# Tuning a helical minibinder against an HxlR-type protein

The starting design is a 73-residue minibinder that rests two helices against an HTH hxlR-type domain-containing protein from Pseudomonadota. The structures and binding effects described here are all computed, and none has been measured.

Target sequence: MTQPQTKYRSRCSIARTLDVLGDKWTLLVVRDLMWHGKHTFQELQASEEHIAANLLSERLKRLMALGLVAREAYQDRPVRYRYALTEEGRSLEALLLQIMGWGHAHLGGGLYDPQTGRTVAEAD

Starting binder: SELRNAVRQLRTALRMFDNAGEEPLTPAEVDFLKMLIADVRRAQRRSPATRAEQREADDLIRYVERLIRKAEQ

Here is the predicted structure of the unmutated complex.
Amino acid sequence: MTQPQTKYRSRCSIARTLDVLGDKWTLLVVRDLMWHGKHTFQELQASEEHIAANLLSERLKRLMALGLVAREAYQDRPVRYRYALTEEGRSLEALLLQIMGWGHAHLGGGLYDPQTGRTVAEAD
Amino acid sequence: SELRNAVRQLRTALRMFDNAGEEPLTPAEVDFLKMLIADVRRAQRRSPATRAEQREADDLIRYVERLIRKAEQ
Repeated sequence: MTQPQTKYRSRCSIARTLDVLGDKWTLLVVRDLMWHGKHTFQELQASEEHIAANLLSERLKRLMALGLVAREAYQDRPVRYRYALTEEGRSLEALLLQIMGWGHAHLGGGLYDPQTGRTVAEAD
Repeated sequence: SELRNAVRQLRTALRMFDNAGEEPLTPAEVDFLKMLIADVRRAQRRSPATRAEQREADDLIRYVERLIRKAEQ
């Protein structure tokens, strides 16, 4: 049983959010679970950003300890797991949409299309 | 063109938010779709586009606005 992190750098809510989510990978894992139709470790590892297996494993463990992700067995022989956002994890959608909106408006890029498995690009 | 890209982004957002078409849009999804609709309308004003492209954009916007109205009821 893993307890949530209980020590933060400050009382600032932005700073506390960054202490939990503020690395290059955590919000991308949440994105993949929320919108990209990815639920197995292999699917999550196949992201366009190419997260290393040890980092993905660590991020999933941390997200589960925080109550934002849960896993369940979907196969018994051998045991295979799928990962999903909890209700609390799904509450991150509004944050991700604000990040995506700002990024889209100021940094370019596009949205991921789950049917093609690729980000929509203008240059096609 | 700017209009084709904006239309593609709006269609893609609908696919991202579609959980088999059974769940209503959340308020955050509604706000994001409204932003993308504004992008399409801006591109309609700024980009040379055929009548067919303009009609496609208008039809898509009307469809998305219908979904938004259902979610806000």

On the binder's helix 1, R8, Q9, T12 and R15 follow a target loop running from G110 to A123, while M16 and F17 meet the target's W35. Helix 2 lies along a target helix, with binder F32 against target L97, M100, G101 and L111, and binder E29 beside target E93.

Each candidate carries one or more changes to the binder and is compared with the baseline, the best design so far.

## Helix 1 and the target loop

Problem: What happens when R15Q, A28S and L36A are made together?

Solution: The candidate ranks worse, with no reliable docking position. Binder R15 had formed a salt bridge with target D113, which neutral glutamine cannot replace. That is a plausible cause, though the two helix 2 changes may contribute.

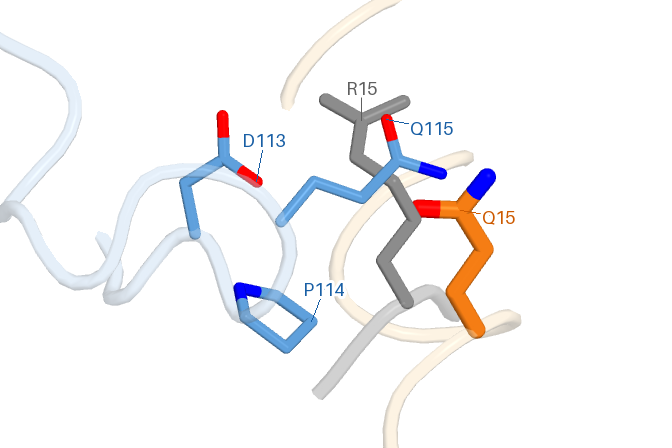
R15Q near target D113, P114 and Q115, with the old side chain gray, the new one orange and target residues blue. In every panel, a dashed line is a polar contact in that particular model; the description keeps to bonds found in a majority of the models.

Problem: How does an aromatic ring fare in Q9Y?

Solution: It is predicted to be neutral. Glutamine packed on target H104 and hydrogen-bonded to the backbone of L111. Tyrosine gives up that bond but lies against target H104, L111, V120 and E122, perhaps a fair exchange. The baseline stays.

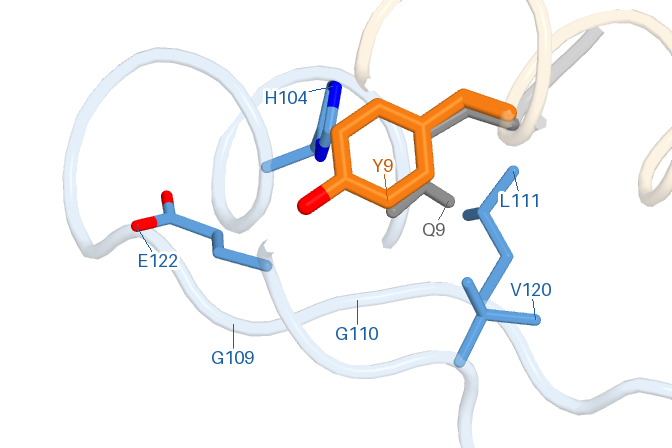
Q9Y among target H104, L111, V120 and E122.

Problem: What about pairing N5I with Q9N?

Solution: The ranking hardly moves, so neither is kept. Isoleucine packs against target E122, which N5 only grazed, while the shorter N9 loses the backbone bond to target L111.

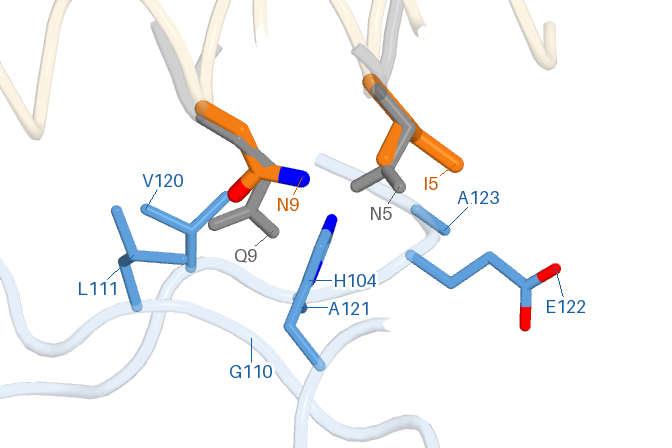
N5I and Q9N near target H104, L111, V120 and E122.

Problem: How does the binder respond to R8M with Q9R?

Solution: The pair is predicted to be deleterious, and the binder's placement becomes uncertain. R8 and Q9 had hydrogen-bonded to the target backbone at A121 and L111, respectively. Methionine's side chain cannot donate such a bond, and arginine may fit poorly at position 9.

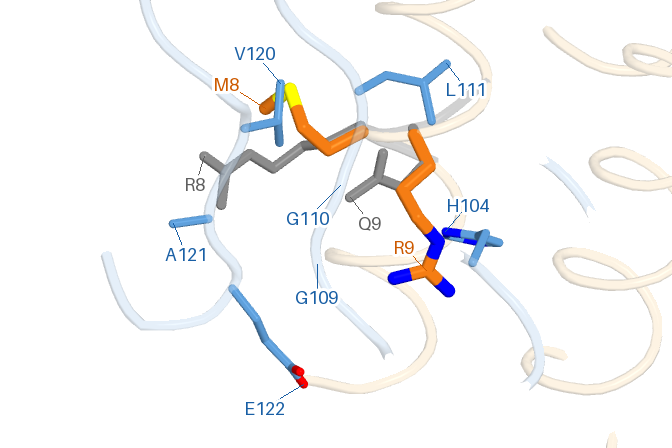
R8M and Q9R overlaid on the baseline pose, near target H104, L111, V120 and A121.

## Across both helices

Problem: What follows from R15Y plus F32L?

Solution: A weaker binder is expected, and no convincing pose emerges. Tyrosine lacks the charge to pair with target D113, and leucine offers less surface than phenylalanine to target L97 and M100. Either could be responsible.

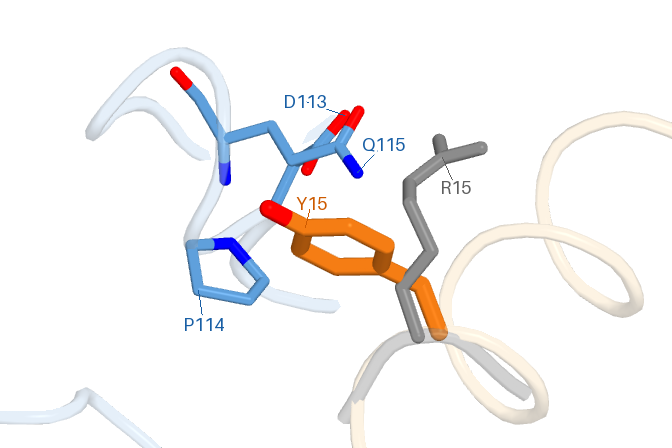
R15Y superimposed on the baseline pose, beside target D113, P114 and Q115.

Problem: Where do Q9S, A28I and F32I leave the design?

Solution: It ranks worse, without a dependable pose. Binder position 28 grows where it meets target A94, and position 32 swaps a flat ring for a branched chain. Both could disturb helix 2, although the shortened position 9 cannot be excluded.

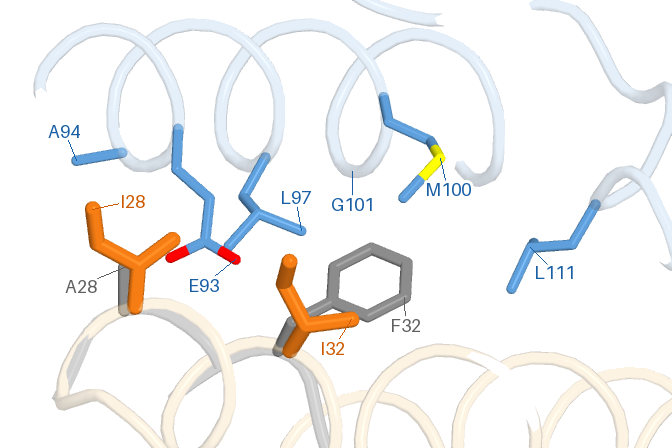
A28I and F32I overlaid on the baseline pose, facing target A94, L97, M100 and L111.

Problem: What does Q9N do alone?

Solution: It makes no appreciable predicted difference. Asparagine only brushes target H104 and L111, suggesting that glutamine's backbone bond is dispensable here. The starting design remains the baseline.

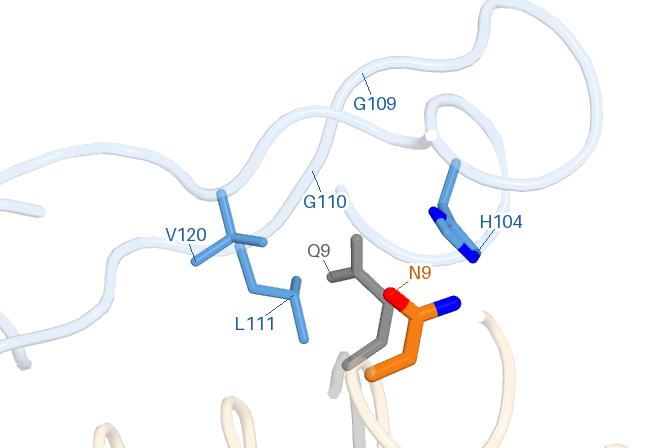
Q9N near target H104 and L111.

Problem: What is the effect of T12A with E29Q?

Solution: The candidate ranks far better and becomes the baseline. Binder E29 had put a negative charge beside target E93, whereas glutamine hydrogen-bonds to it, probably turning repulsion into attraction.

The smaller A12 stays against target D113 and may let helix 1 settle closer. Binder R15 now packs on D113 too, and Q9 reaches target G110 and V120, although R8 loses its backbone bond. Neither change is tested alone, so the credit belongs to the pair.

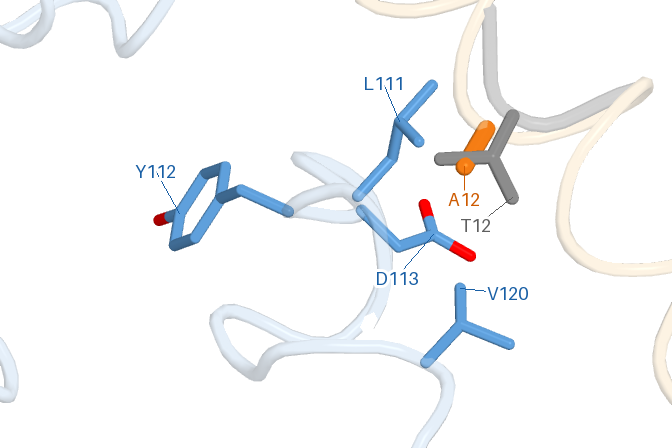
T12A against target L111, D113 and V120.

Problem: How do N5V, R8A and Q9N work together?

Solution: They are predicted to stabilize the complex, and all three enter the baseline. V5 packs on target A123 and A8 on target V120, where their predecessors made only glancing contact with the loop. N9 keeps the bond to target L111's backbone. Compact side chains may suit this stretch, but their separate effects are unknown.

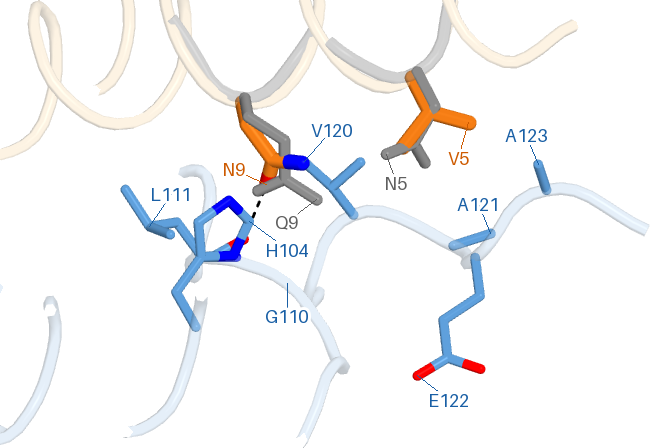
N5V and Q9N along target L111, V120 and A123.

## Around binder position 12

Problem: What comes of combining A12G and L36Q?

Solution: The candidate is expected to be a much weaker binder. Q36 gains a hydrogen bond to target H104, but glycine loses alanine's packing on target D113, and binder R15 slips off target P114 and Q115. Glycine also favors helices less, which may add to the cost.

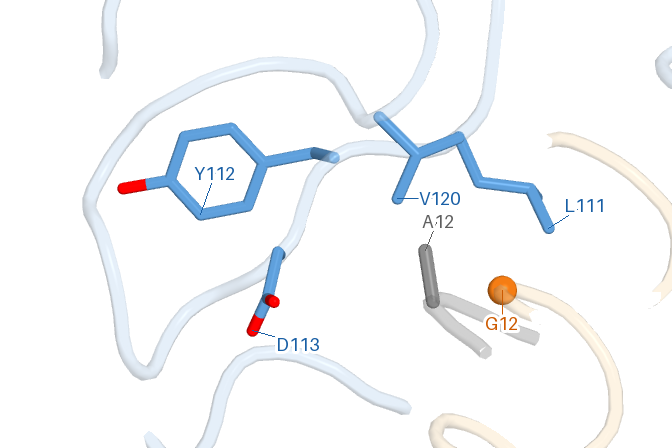
A12G near target L111, D113 and V120.

Problem: And A12V together with A13I and M35Q?

Solution: This set ranks worse. V12 still meets target D113, I13 adds packing on target M100 and L111, and Q35 bonds to target G101's backbone. However, binder N9 loses its bond to L111, and binder M16 loses contact with it. The extra bulk may displace helix 1.

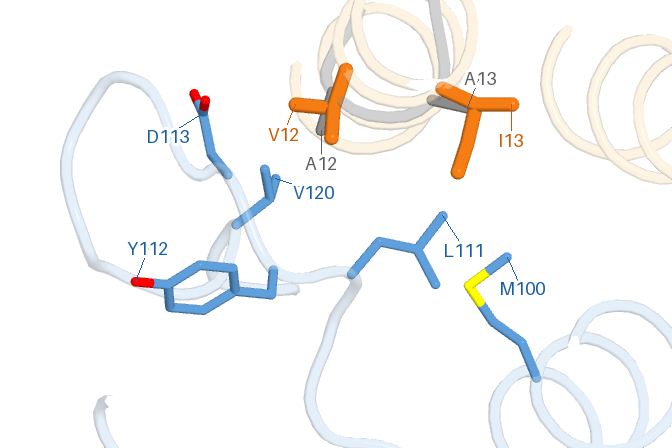
A12V and A13I facing target M100, L111 and D113.

Problem: What do two leucines, A12L and Q29L, bring?

Solution: They are predicted to be strongly deleterious. L29 packs on target L97 but cannot hydrogen-bond to E93. L12 reaches target L111, while binder M16 comes away from target M100 and L111. Both the lost bond and crowding could matter.

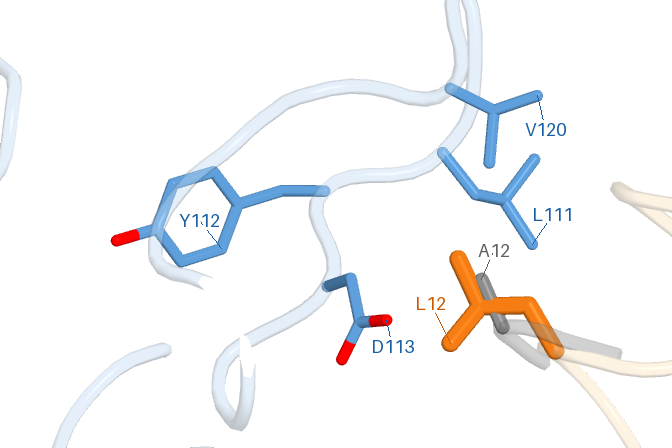
A12L beside target L111, D113 and V120.

## Facing the target's W35, L97 and M100

Problem: How does N9Q perform alongside F17G?

Solution: The candidate ranks far worse and cannot be docked with confidence. Glutamine served at position 9 in earlier baselines, so suspicion falls on F17G, which removes the ring covering target W35 and L97.

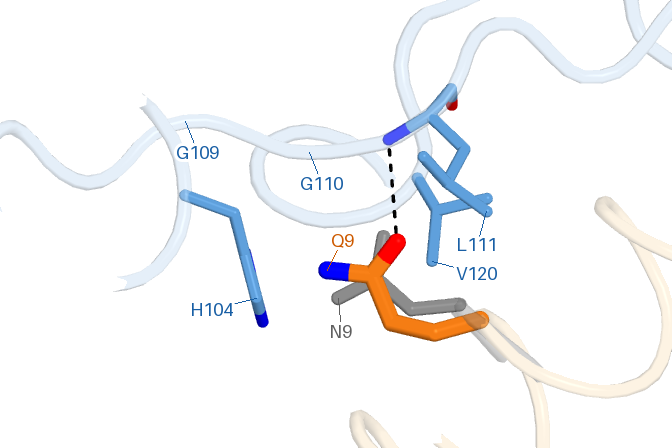
N9Q near target H104, L111 and V120.

Problem: What about A13S, M16K and F32Y?

Solution: Predicted binding is much weaker, with no trustworthy pose. Binder M16 had nestled among target W35, M100, L111, Y112 and P114. Lysine brings a charge to that largely nonpolar site, while the other changes add hydroxyls nearby. Burying these groups is probably costly.

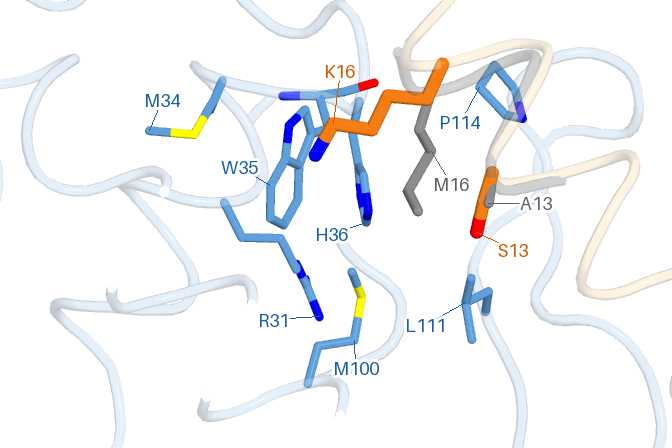
A13S and M16K laid onto the baseline pose, near target W35, M100, L111 and P114.

Problem: What does F32R do by itself?

Solution: It is predicted to destabilize the complex severely, leaving no clear pose. Target L97, M100, G101 and L111 offer a hydrophobic bed for phenylalanine but no counter-charge for arginine. This single change is the most direct evidence that position 32 matters.

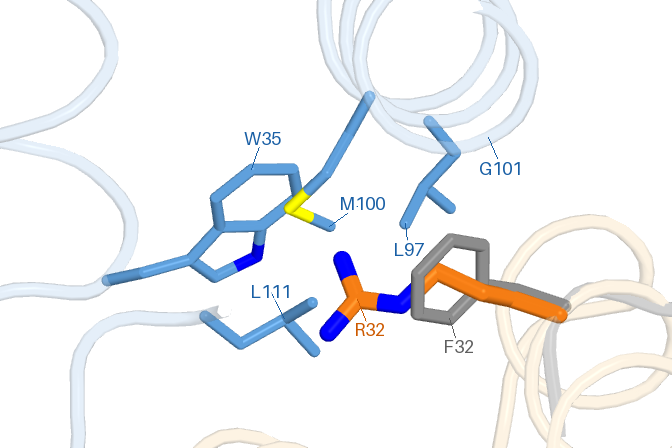
F32R overlaid on the baseline pose, among target L97, M100, G101 and L111.

Problem: How does the trio M16S, F17L and F32M fare?

Solution: It ranks far worse, and the docking is again uncertain. Serine shortens position 16, and both aromatic rings disappear, probably leaving target W35, L97 and M100 poorly covered.

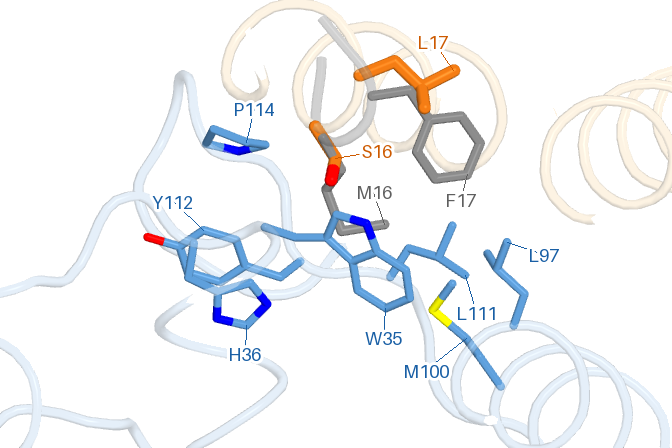
M16S and F17L superimposed on the baseline pose, near target W35, L97 and M100.

## Helix 2 and the binder's connecting loop

Problem: What is the result of M35S?

Solution: It is predicted to be neutral and is not kept. Serine loses methionine's packing on target G101, and binder D39 loses a hydrogen bond to target H104. These contacts apparently contribute little.

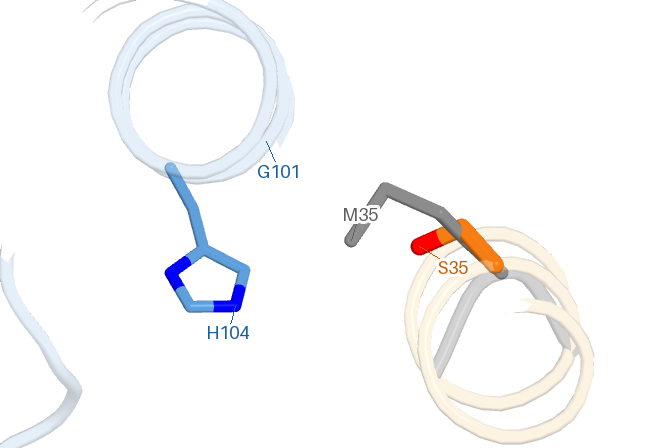
M35S near target G101 and H104.

Problem: What does E22H do in the binder's loop?

Solution: A stronger binder is expected, and the change is kept. E22 had no lasting target contact, and histidine only skims target E93. Meanwhile, binder N19 gains packing on target W35 and a hydrogen bond to its backbone. Removing negative charge near E93 may help, but the contacts do not explain why N19 engages.

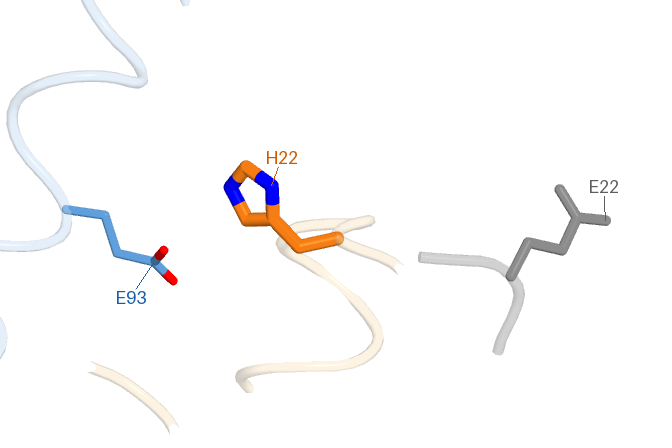
E22H near target E93, with the previous binder laid onto the new pose.

## The whole interface

The best design carries N5V, R8A, Q9N, T12A, E22H and E29Q. It ranks far better than the start, and its interface is predicted with confidence.

Final binder: SELRVAVANLRAALRMFDNAGHEPLTPAQVDFLKMLIADVRRAQRRSPATRAEQREADDLIRYVERLIRKAEQ

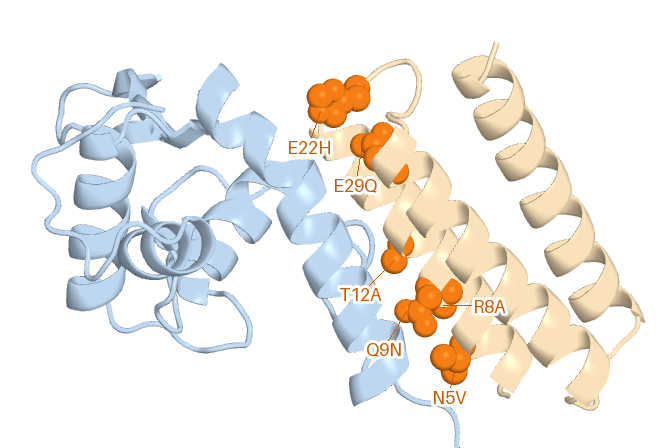
The final complex, with the target pale blue, the binder pale orange and the changed side chains as orange spheres.

The predictions favor a hydrophobic center, with binder M16, F17 and F32 covering target W35, L97, M100 and L111. Every candidate replacing F32 ranks worse, although only arginine is tested alone. The evidence for M16 and F17 comes from combined changes.

Around that center, the predictions favor complementary polar groups: binder R15 for target D113, and a neutral hydrogen-bonding Q29 for target E93, with histidine preferred to glutamate at position 22. Along the target loop they favor alanine at binder position 12 and the compact V5, A8 and N9, again judged in combination. Positions 9 and 35 tolerate some variation.

The modelled results argue against charging or thinning the hydrophobic center, placing acids near target E93, and using glycine or bulky side chains at binder position 12. New contacts are a poor bargain when established ones are lost along the way.